The target is a bacterial dihydrofolate reductase.

Target sequence: MKAIVCADINWGIGKGTGMLFHIPADLKFFKEKTMGSTVIMGRTTFLSLPGQKALPGRKNIVLTRDENWSVENVTVCHGIDGLADIIENGENVFLMGGEAVYNELIDSCDEAYVTRVNADGKAEKFFPDLDRRAGWKLVERSAAQESNGYVFTFDRYVKK

Starting minibinder sequence: NEELTEEEKQEEFEDEMSEMIELLHKKGIISESLSEKLLRDLFLYGKVPPDDLKMIYELAEKQ

Modelled complex:
Amino acid sequence: MKAIVCADINWGIGKGTGMLFHIPADLKFFKEKTMGSTVIMGRTTFLSLPGQKALPGRKNIVLTRDENWSVENVTVCHGIDGLADIIENGENVFLMGGEAVYNELIDSCDEAYVTRVNADGKAEKFFPDLDRRAGWKLVERSAAQESNGYVFTFDRYVKK
Amino acid sequence: NEELTEEEKQEEFEDEMSEMIELLHKKGIISESLSEKLLRDLFLYGKVPPDDLKMIYELAEKQ
């Protein structure tokens, strides 16, 4: 399973109900990486999507404890036990947040695509610090890029 | 090759449309919040709602 995330210099990913940054190049990167795959997210992340509907061209899985919650074209899982079957039937599986889902499942990932933004977004929600997490290693960093006034890199981490 | 696949047509549309949206934002013609909405629709869902699409073309024509 892979994680995909946009994080600031402090591993920040969100503030309040919104994302920290509007970065067009990162939105395009996200689509390109996840198209044709399975995506796993928390309910709060799903509700932040435009129109609160499933992302097309991808198998959408929402992890939530709400037994009465359902959405068209979304597979709902109420615990990690149901994820094994879904992962086994998919080609690529991407964990796309939020904070609680990242914290719960990061050690089940073997790879992470991290868009590292060289800014302080003053986040209230965070991704695990992979530079300090045992078993995780930065293996690839793109050249610095700029989009919408933000400087960033596309980083890839692997878990030994 | 003279004929684009459906995937190549979609990529060309996304590239052209995203360029137009980003230019309108850079010129201050649309807000950052509107630019964000339009680019999320475009890249996450592969399309722009018809009314928004019309608005984008009309604003770009005046430039």
């Amino acid at each position: 399973m892979k994680a995909i995330v946009c994080a600031d210099i402090n591993w920040g990913i969100g503030k309040g109900t919104g994302m920290l940054f509007h970065i067009p190049a990162d939105l395009k990167f996200f689509k390109e990486k996840t198209m044709g795959s399975t995506v796993i997210m928390g309910r709060t992340t799903f509700l932040s999507l435009p129109g609160q509907k499933a992302l097309p061209g991808r198998k959408n899985i929402v992890l939530t404890r709400d037994e009465n919650w359902s959405v068209e074209n979304v597979t709902v899982c109420h615990g990690i036990d149901g994820l094994a079957d879904i992962i086994e039937n998919g080609e690529n599986v991407f964990l796309m947040g939020g904070e609680a889902v990242y914290n719960e499942l990061i050690d089940s990932c073997d790879e992470a695509y991290v868009t590292r933004v060289n800014a302080d977004g003053k986040a209230e929600k965070f991704f695990p610090d992979l530079d300090r997490r045992a078993g995780w290693k930065l293996v690839e960093r793109s050249a610095a890029q700029e989009s919408n006034g933000y400087v960033f890199t596309f980083d890839r981490y692997v878990k030994k | 090759n003279e004929e684009l696949t459906e995937e190549e047509k979609q990529e060309e549309f996304e590239d052209e449309m995203s360029e137009m949206i980003e230019l309108l934002h850079k010129k201050g013609i649309i807000s950052e919040s509107l630019s964000e909405k339009l680019l999320r629709d475009l890249f996450l869902y592969g399309k722009v709602p018809p009314d928004d699409l019309k608005m984008i073309y009309e604003l770009a024509e005046k430039q």

All structures and effects described here come from computation, not from experiment.

## Variant 1: Phe43Glu

Phe43, in the binder's second helix, rests against Leu27 and Lys28 of the target. The Phe43Glu change seems to hurt predicted binding severely, and the variant cannot be placed reliably on the target. Glutamate could in principle pair with Lys28, but the site probably needs a broad nonpolar surface to cover the leucine and the lysine's hydrocarbon stem. The starting design remains the template, the design on which the next substitutions are made.

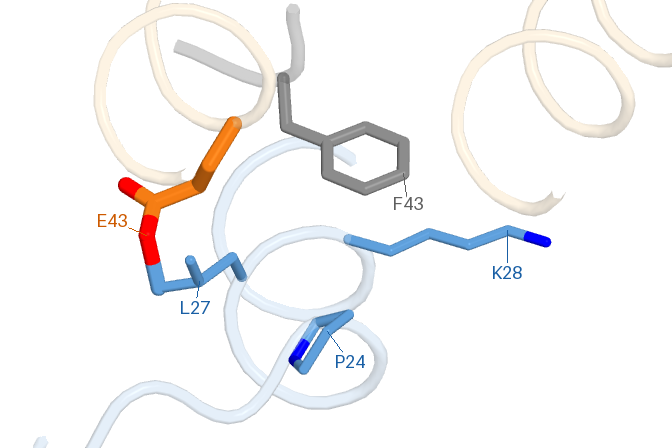
Phe43Glu beside target Pro24, Leu27 and Lys28, with the old side chain in gray, the new one in orange and target residues in blue. These views use one predicted model apiece and draw its polar contacts as dashes; the text goes by what most predictions agree on, which may be fewer bonds.

## Variant 2: Glu36Asp and Leu39Trp

In the same helix, Glu36 touches target His22, and Leu39 touches His22 and Pro24. With Glu36Asp and Leu39Trp, the binder appears in the model to bind more tightly.

Asp36 adds a hydrogen bond to His22, while Trp39 lies against Pro24 and reaches target Asn148. Binder Phe43 now also meets Pro24, although Glu22 leaves it and Leu44 leaves target Pro50. The new hydrogen bond and the broad indole ring are both plausible sources of the gain. This variant becomes the template.

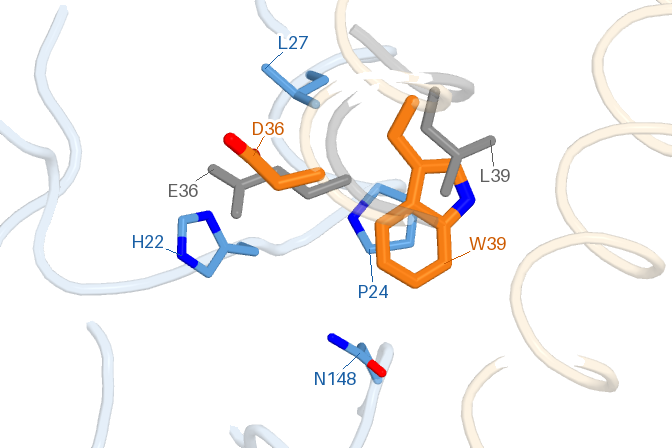
Leu39Trp and Glu36Asp with target His22, Pro24, Leu27 and Asn148.

## Variant 3: Ser18Val and His25Phe

In the binder's first helix, Ser18 grazes target Pro24 and His25 donates or accepts a hydrogen bond with target Asn148. With Ser18Val and His25Phe, the binder is expected to bind much less tightly.

Val18 makes no lasting contact, Phe25 only brushes Asn148, and the salt bridge from binder Asp15 to target Lys28 disappears. Phenylalanine lacks histidine's hydrogen-bonding nitrogens, which may explain part of the loss, though valine could also contribute. Neither substitution is kept.

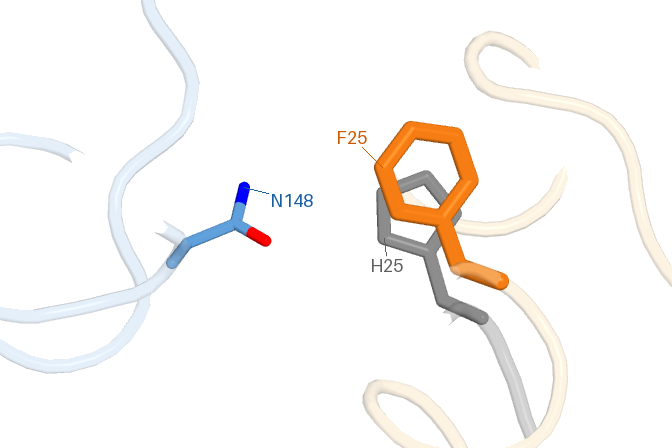
His25Phe beside target Asn148.

## Variant 4: Glu32His and Trp39Met

Binder Glu32 lies against target His22, and Trp39 spans Pro24 and Asn148. Together, Glu32His and Trp39Met greatly weaken predicted binding. His32 finds no steady partner, and Met39 retains only Pro24. A narrow, flexible side chain probably covers this surface less well than an indole, but the loss at His22 may matter too. The template is unchanged.

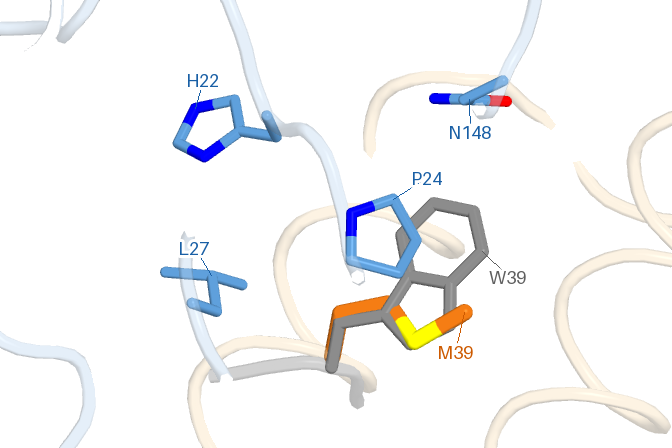
Trp39Met with target His22, Pro24, Leu27 and Asn148.

## Variant 5: Glu14Trp and Tyr45Glu

Binder Glu14 forms a salt bridge with target Lys31. Tyr45 nestles against a target loop, touching Pro50, Lys53, Leu55 and Pro56 and hydrogen bonding to the backbone of Pro50 and Lys53. The combination of Glu14Trp and Tyr45Glu seems to hurt badly, with no dependable binding mode predicted.

Tryptophan cannot preserve the charge pair, and glutamate lacks tyrosine's combination of a nonpolar ring and a hydrogen bond donor. Either loss could be responsible, and both substitutions are discarded.

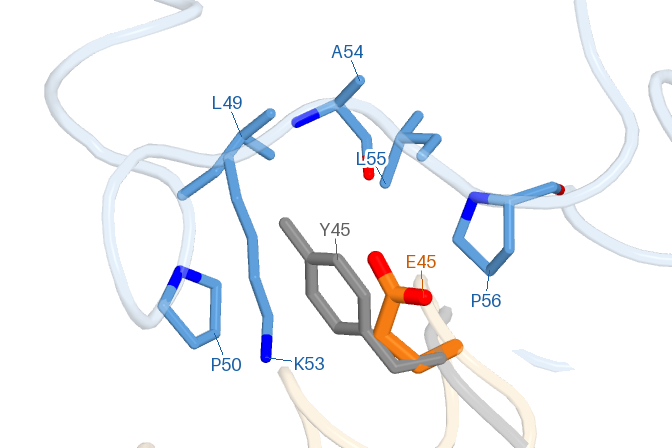
Tyr45Glu, with the variant laid onto the template's pose, beside the target segment from Leu49 to Pro56.

## Variant 6: Glu2Pro

Glu2 sits in a loop at the binder's N terminus and has no persistent contact with the target. With Glu2Pro, the modelled binder appears to hold the target more tightly. Pro2 makes no steady contact either, so the interface does not explain the gain, although proline may stiffen the end of the chain. Pro2 joins the template.

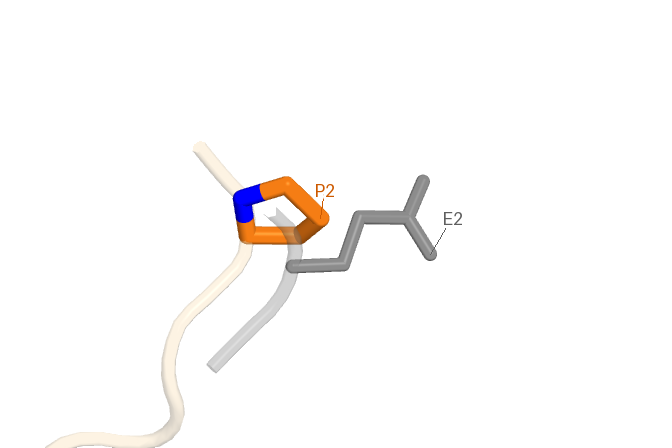
Glu2Pro, with no target residue close enough to be drawn.

## Variant 7: Phe43Leu

In the template, Phe43 covers target Pro24, Leu27 and Lys28. With Phe43Leu, the binder is expected to bind far less tightly. Leu43 still touches Pro24 and Leu27 but no longer Lys28. Hydrophobicity alone therefore seems insufficient, and the reach and flat face of an aromatic ring are probably what suit this patch. Phe43 stays.

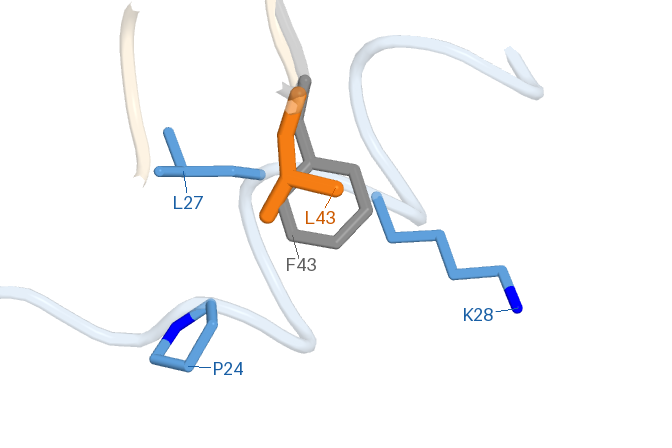
Phe43Leu beside target Pro24, Leu27 and Lys28.

## Variant 8: Phe43Tyr

Phe43Tyr adds a hydroxyl to the ring that lies across target Pro24, Leu27 and Lys28. The substitution has essentially no effect on predicted binding. Tyr43 touches the same residues and forms no new hydrogen bond with the target, suggesting that the ring does the work and the hydroxyl is merely tolerated. The template keeps phenylalanine.

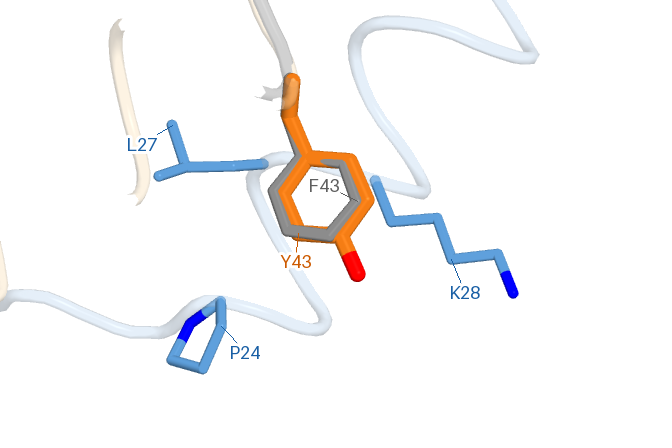
Phe43Tyr beside target Pro24, Leu27 and Lys28.

## Variant 9: Glu11Asn and Leu44Pro

Binder Glu11 lies near a like charge, the target's Glu32. Leu44 contacts target Phe30 and Leu55, and its backbone hydrogen bonds to Arg58. Changing them to Asn11 and Pro44 seems very damaging, and the prediction yields no reliable complex.

Asparagine should relieve the repulsion, so proline is the likelier cause, though it is not tested alone. It removes leucine's hydrophobic reach and, with no backbone NH and restricted geometry, tends to distort a helix. Neither substitution is carried forward.

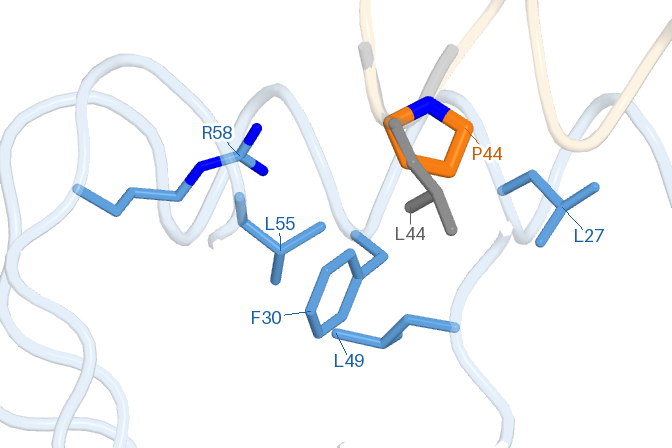
Leu44Pro with target Leu27, Phe30, Leu49, Leu55 and Arg58.

## Variant 10: Glu32Tyr and Trp39Leu

Binder Glu32 touches target His22, while Trp39 contacts Pro24 and Asn148. With Glu32Tyr and Trp39Leu, the binder appears to have much lower predicted affinity.

Tyr32 maintains contact with His22, but Leu39 reaches only Pro24. Binder Glu22 returns to Pro24, and Tyr45 loses its hydrogen bond to the Pro50 backbone. As with methionine, a smaller residue at 39 gives up Asn148, which points to a role for the indole, although position 32 again changes alongside it. The template stands.

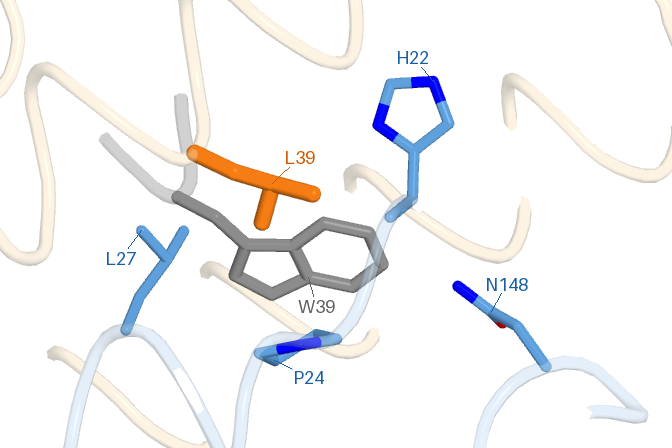
Trp39Leu with target His22, Pro24, Leu27 and Asn148.

## Variant 11: Glu61Ala

Glu61 belongs to the binder's third helix and does not steadily engage the target. With Glu61Ala, the binder is expected to bind about as tightly as before. Ala61 also stays out of the interface, so the lost charge probably matters little. The substitution is not adopted.

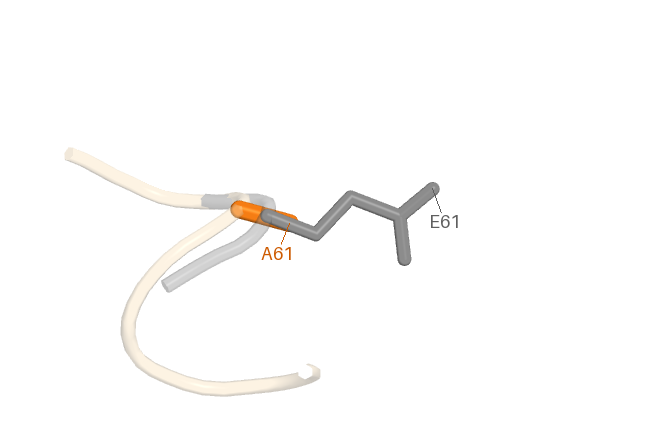
Glu61Ala, with no target residue near enough to be shown.

## Variant 12: Glu14Lys and Arg40Leu

Binder Glu14 pairs with target Lys31. Arg40 lies along target Leu27 and Pro50 and hydrogen bonds to the backbone of Ser48. Glu14Lys with Arg40Leu sharply weakens predicted binding, leaving the binder's position uncertain.

Lys14 would put a positive charge opposite Lys31, and Leu40 has neither arginine's length nor its hydrogen-bonding tip. Both are plausible penalties, and this variant cannot separate them. Glu14 and Arg40 are retained.

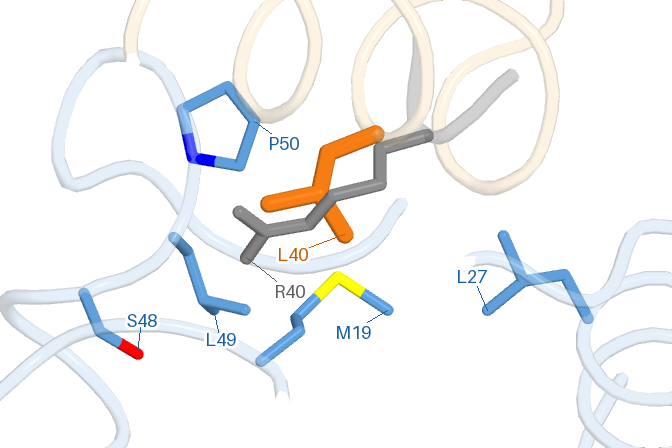
Arg40Leu with target Met19, Leu27, Ser48, Leu49 and Pro50.

## Variant 13: Leu42Val and Phe43Tyr

Binder Leu42 has no regular partner on the target, whereas its neighbor Phe43 covers Pro24, Leu27 and Lys28. Together, Leu42Val and Phe43Tyr seem to help predicted binding.

Val42 remains out of contact, and Tyr43 preserves the ring's interactions. Because Phe43Tyr alone is neutral on this same template, the gain probably comes from Leu42Val or from the pairing. The contacts offer no explanation, though packing within the binder may shift. Both substitutions enter the template.

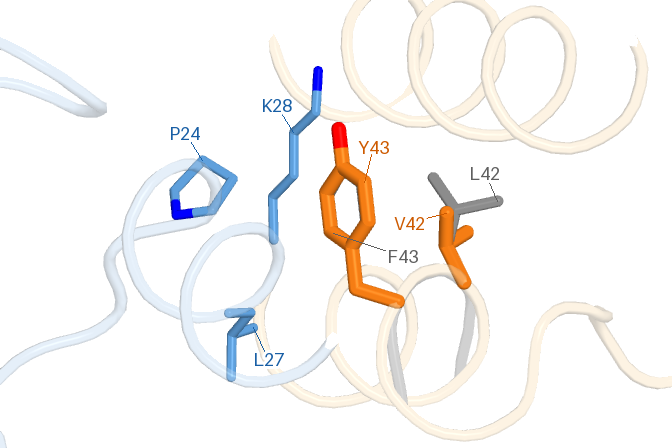
Phe43Tyr and Leu42Val near target Pro24, Leu27 and Lys28.

## Variant 14: Glu22Ser and Asp36Ser

Binder Glu22 now only skims target Asn148, and Asp36 touches and hydrogen bonds to target His22. With Glu22Ser and Asp36Ser, the binder appears to bind more tightly in the prediction.

Ser22 lightly touches Pro24, and Ser36 keeps the contact and hydrogen bond with His22, so that bond does not seem to need a negative charge. Trp39 now reaches His22 as well, perhaps because the smaller side chains let it settle closer. The pair is carried forward, with neither substitution's share known.

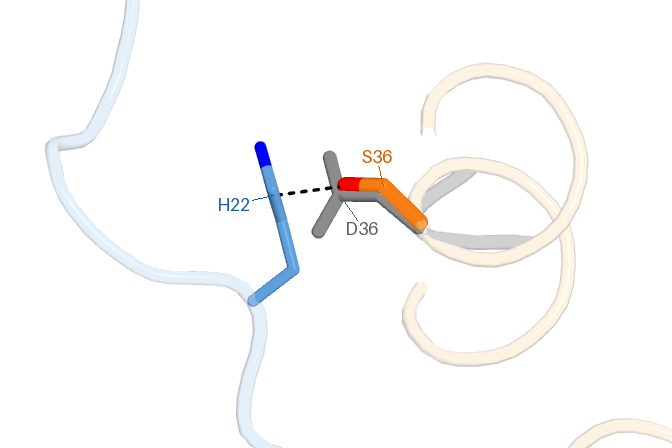
Asp36Ser beside target His22.

## Variant 15: Leu44Ile

Leu44 now sits among target Leu27, Phe30 and Leu55, with its backbone hydrogen bonded to Arg58. With Leu44Ile, the binder is expected to bind less tightly. Ile44 keeps all these interactions, so no missing contact accounts for the decline. Isoleucine branches closer to the backbone, and may fit this hydrophobic site or its own helix less comfortably. Leu44 stays.

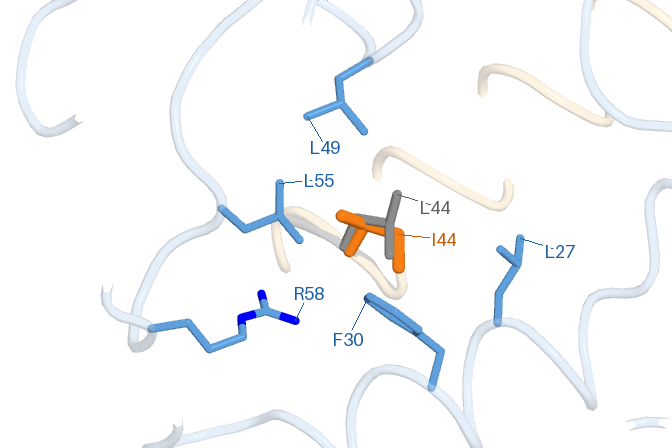
Leu44Ile with target Leu27, Phe30, Leu49, Leu55 and Arg58.

## Variant 16: Tyr43Asp

Tyr43 extends over target Pro24, Leu27 and Lys28. Tyr43Asp drastically weakens predicted binding, and no trustworthy arrangement of the complex emerges. As with glutamate, a carboxylate near Lys28 apparently cannot compensate for the missing ring, and it would be costly to bury against proline and leucine. The template keeps Tyr43.

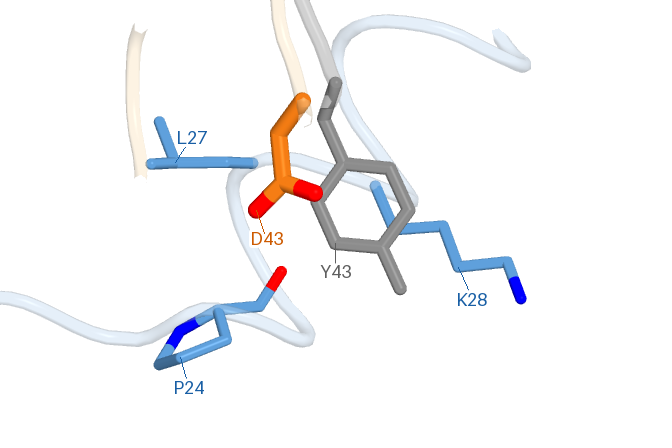
Tyr43Asp beside target Pro24, Leu27 and Lys28.

## Variant 17: Glu14Arg and Trp39Tyr

Binder Glu14 forms its salt bridge with target Lys31, and Trp39 contacts His22, Pro24 and Asn148. The change to Arg14 and Tyr39 seems to hurt predicted binding greatly.

Arg14 places a like charge near Lys31, and Tyr39 keeps Pro24 and Asn148 but loses His22. Binder His25 also loses its hydrogen bond to Asn148, and binder Glu32 leaves His22. Glu11 gains salt bridges with target Lys28 and Lys31, apparently without making up the deficit. Charge repulsion and the smaller ring may both contribute, and neither substitution is kept.

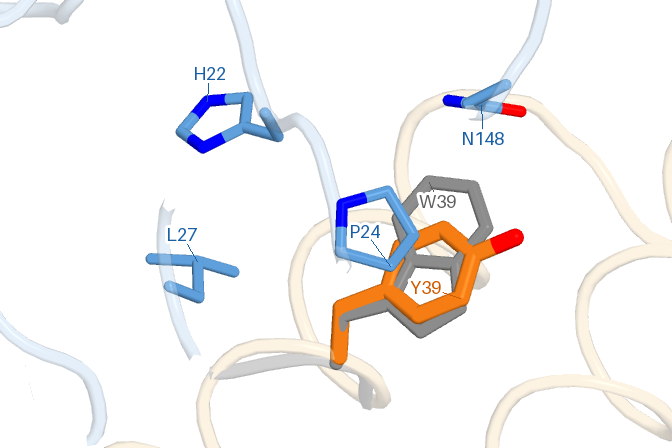
Trp39Tyr with target His22, Pro24, Leu27 and Asn148.

## The final design

The best design is variant 14, which differs from the start by Glu2Pro, Glu22Ser, Glu36Ser, Leu39Trp, Leu42Val and Phe43Tyr. It is predicted to bind far better than the starting design, with a confidently modelled interface.

Final sequence: NPELTEEEKQEEFEDEMSEMISLLHKKGIISESLSSKLWRDVYLYGKVPPDDLKMIYELAEKQ

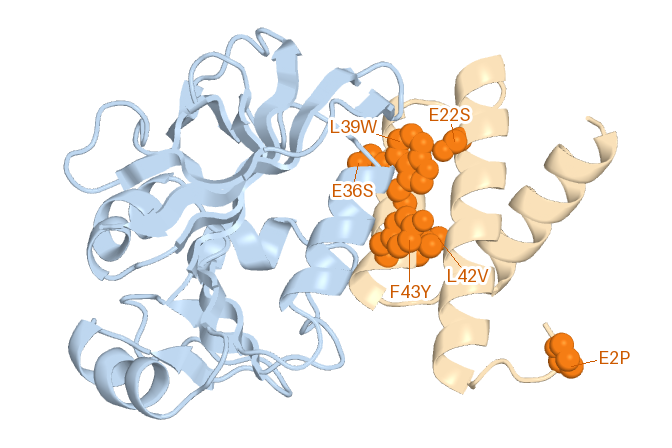
The whole final complex, with the target in pale blue, the binder in pale orange and side chains that differ from the start as orange spheres.

## What the target wants

The predictions favor an interface carried by the binder's second helix. Single substitutions give the clearest evidence: position 43 needs an aromatic ring, phenylalanine or tyrosine, over target Pro24, Leu27 and Lys28, and position 44 prefers leucine to isoleucine against Leu27, Phe30 and Leu55.

The other preferences rest on paired substitutions and are less certain. They include tryptophan at 39 to span target His22, Pro24 and Asn148, and a small hydrogen-bonding residue at 36 for His22, with binder Glu32 alongside. Arg40 and Tyr45 each combine nonpolar contact with hydrogen bonding to the target backbone. On the first helix, the favored designs keep His25 bonded to Asn148, Glu14 paired with Lys31 and the unvaried Asp15 paired with Lys28. Pro2, Ser22 and Val42 accompany predicted gains despite little or no target contact.

The predictions argue against acidic residues or leucine at 43 and, more tentatively, against smaller side chains at 39, proline at 44, a positive charge at 14, and replacements that remove the hydrogen-bonding groups at 25, 40 or 45.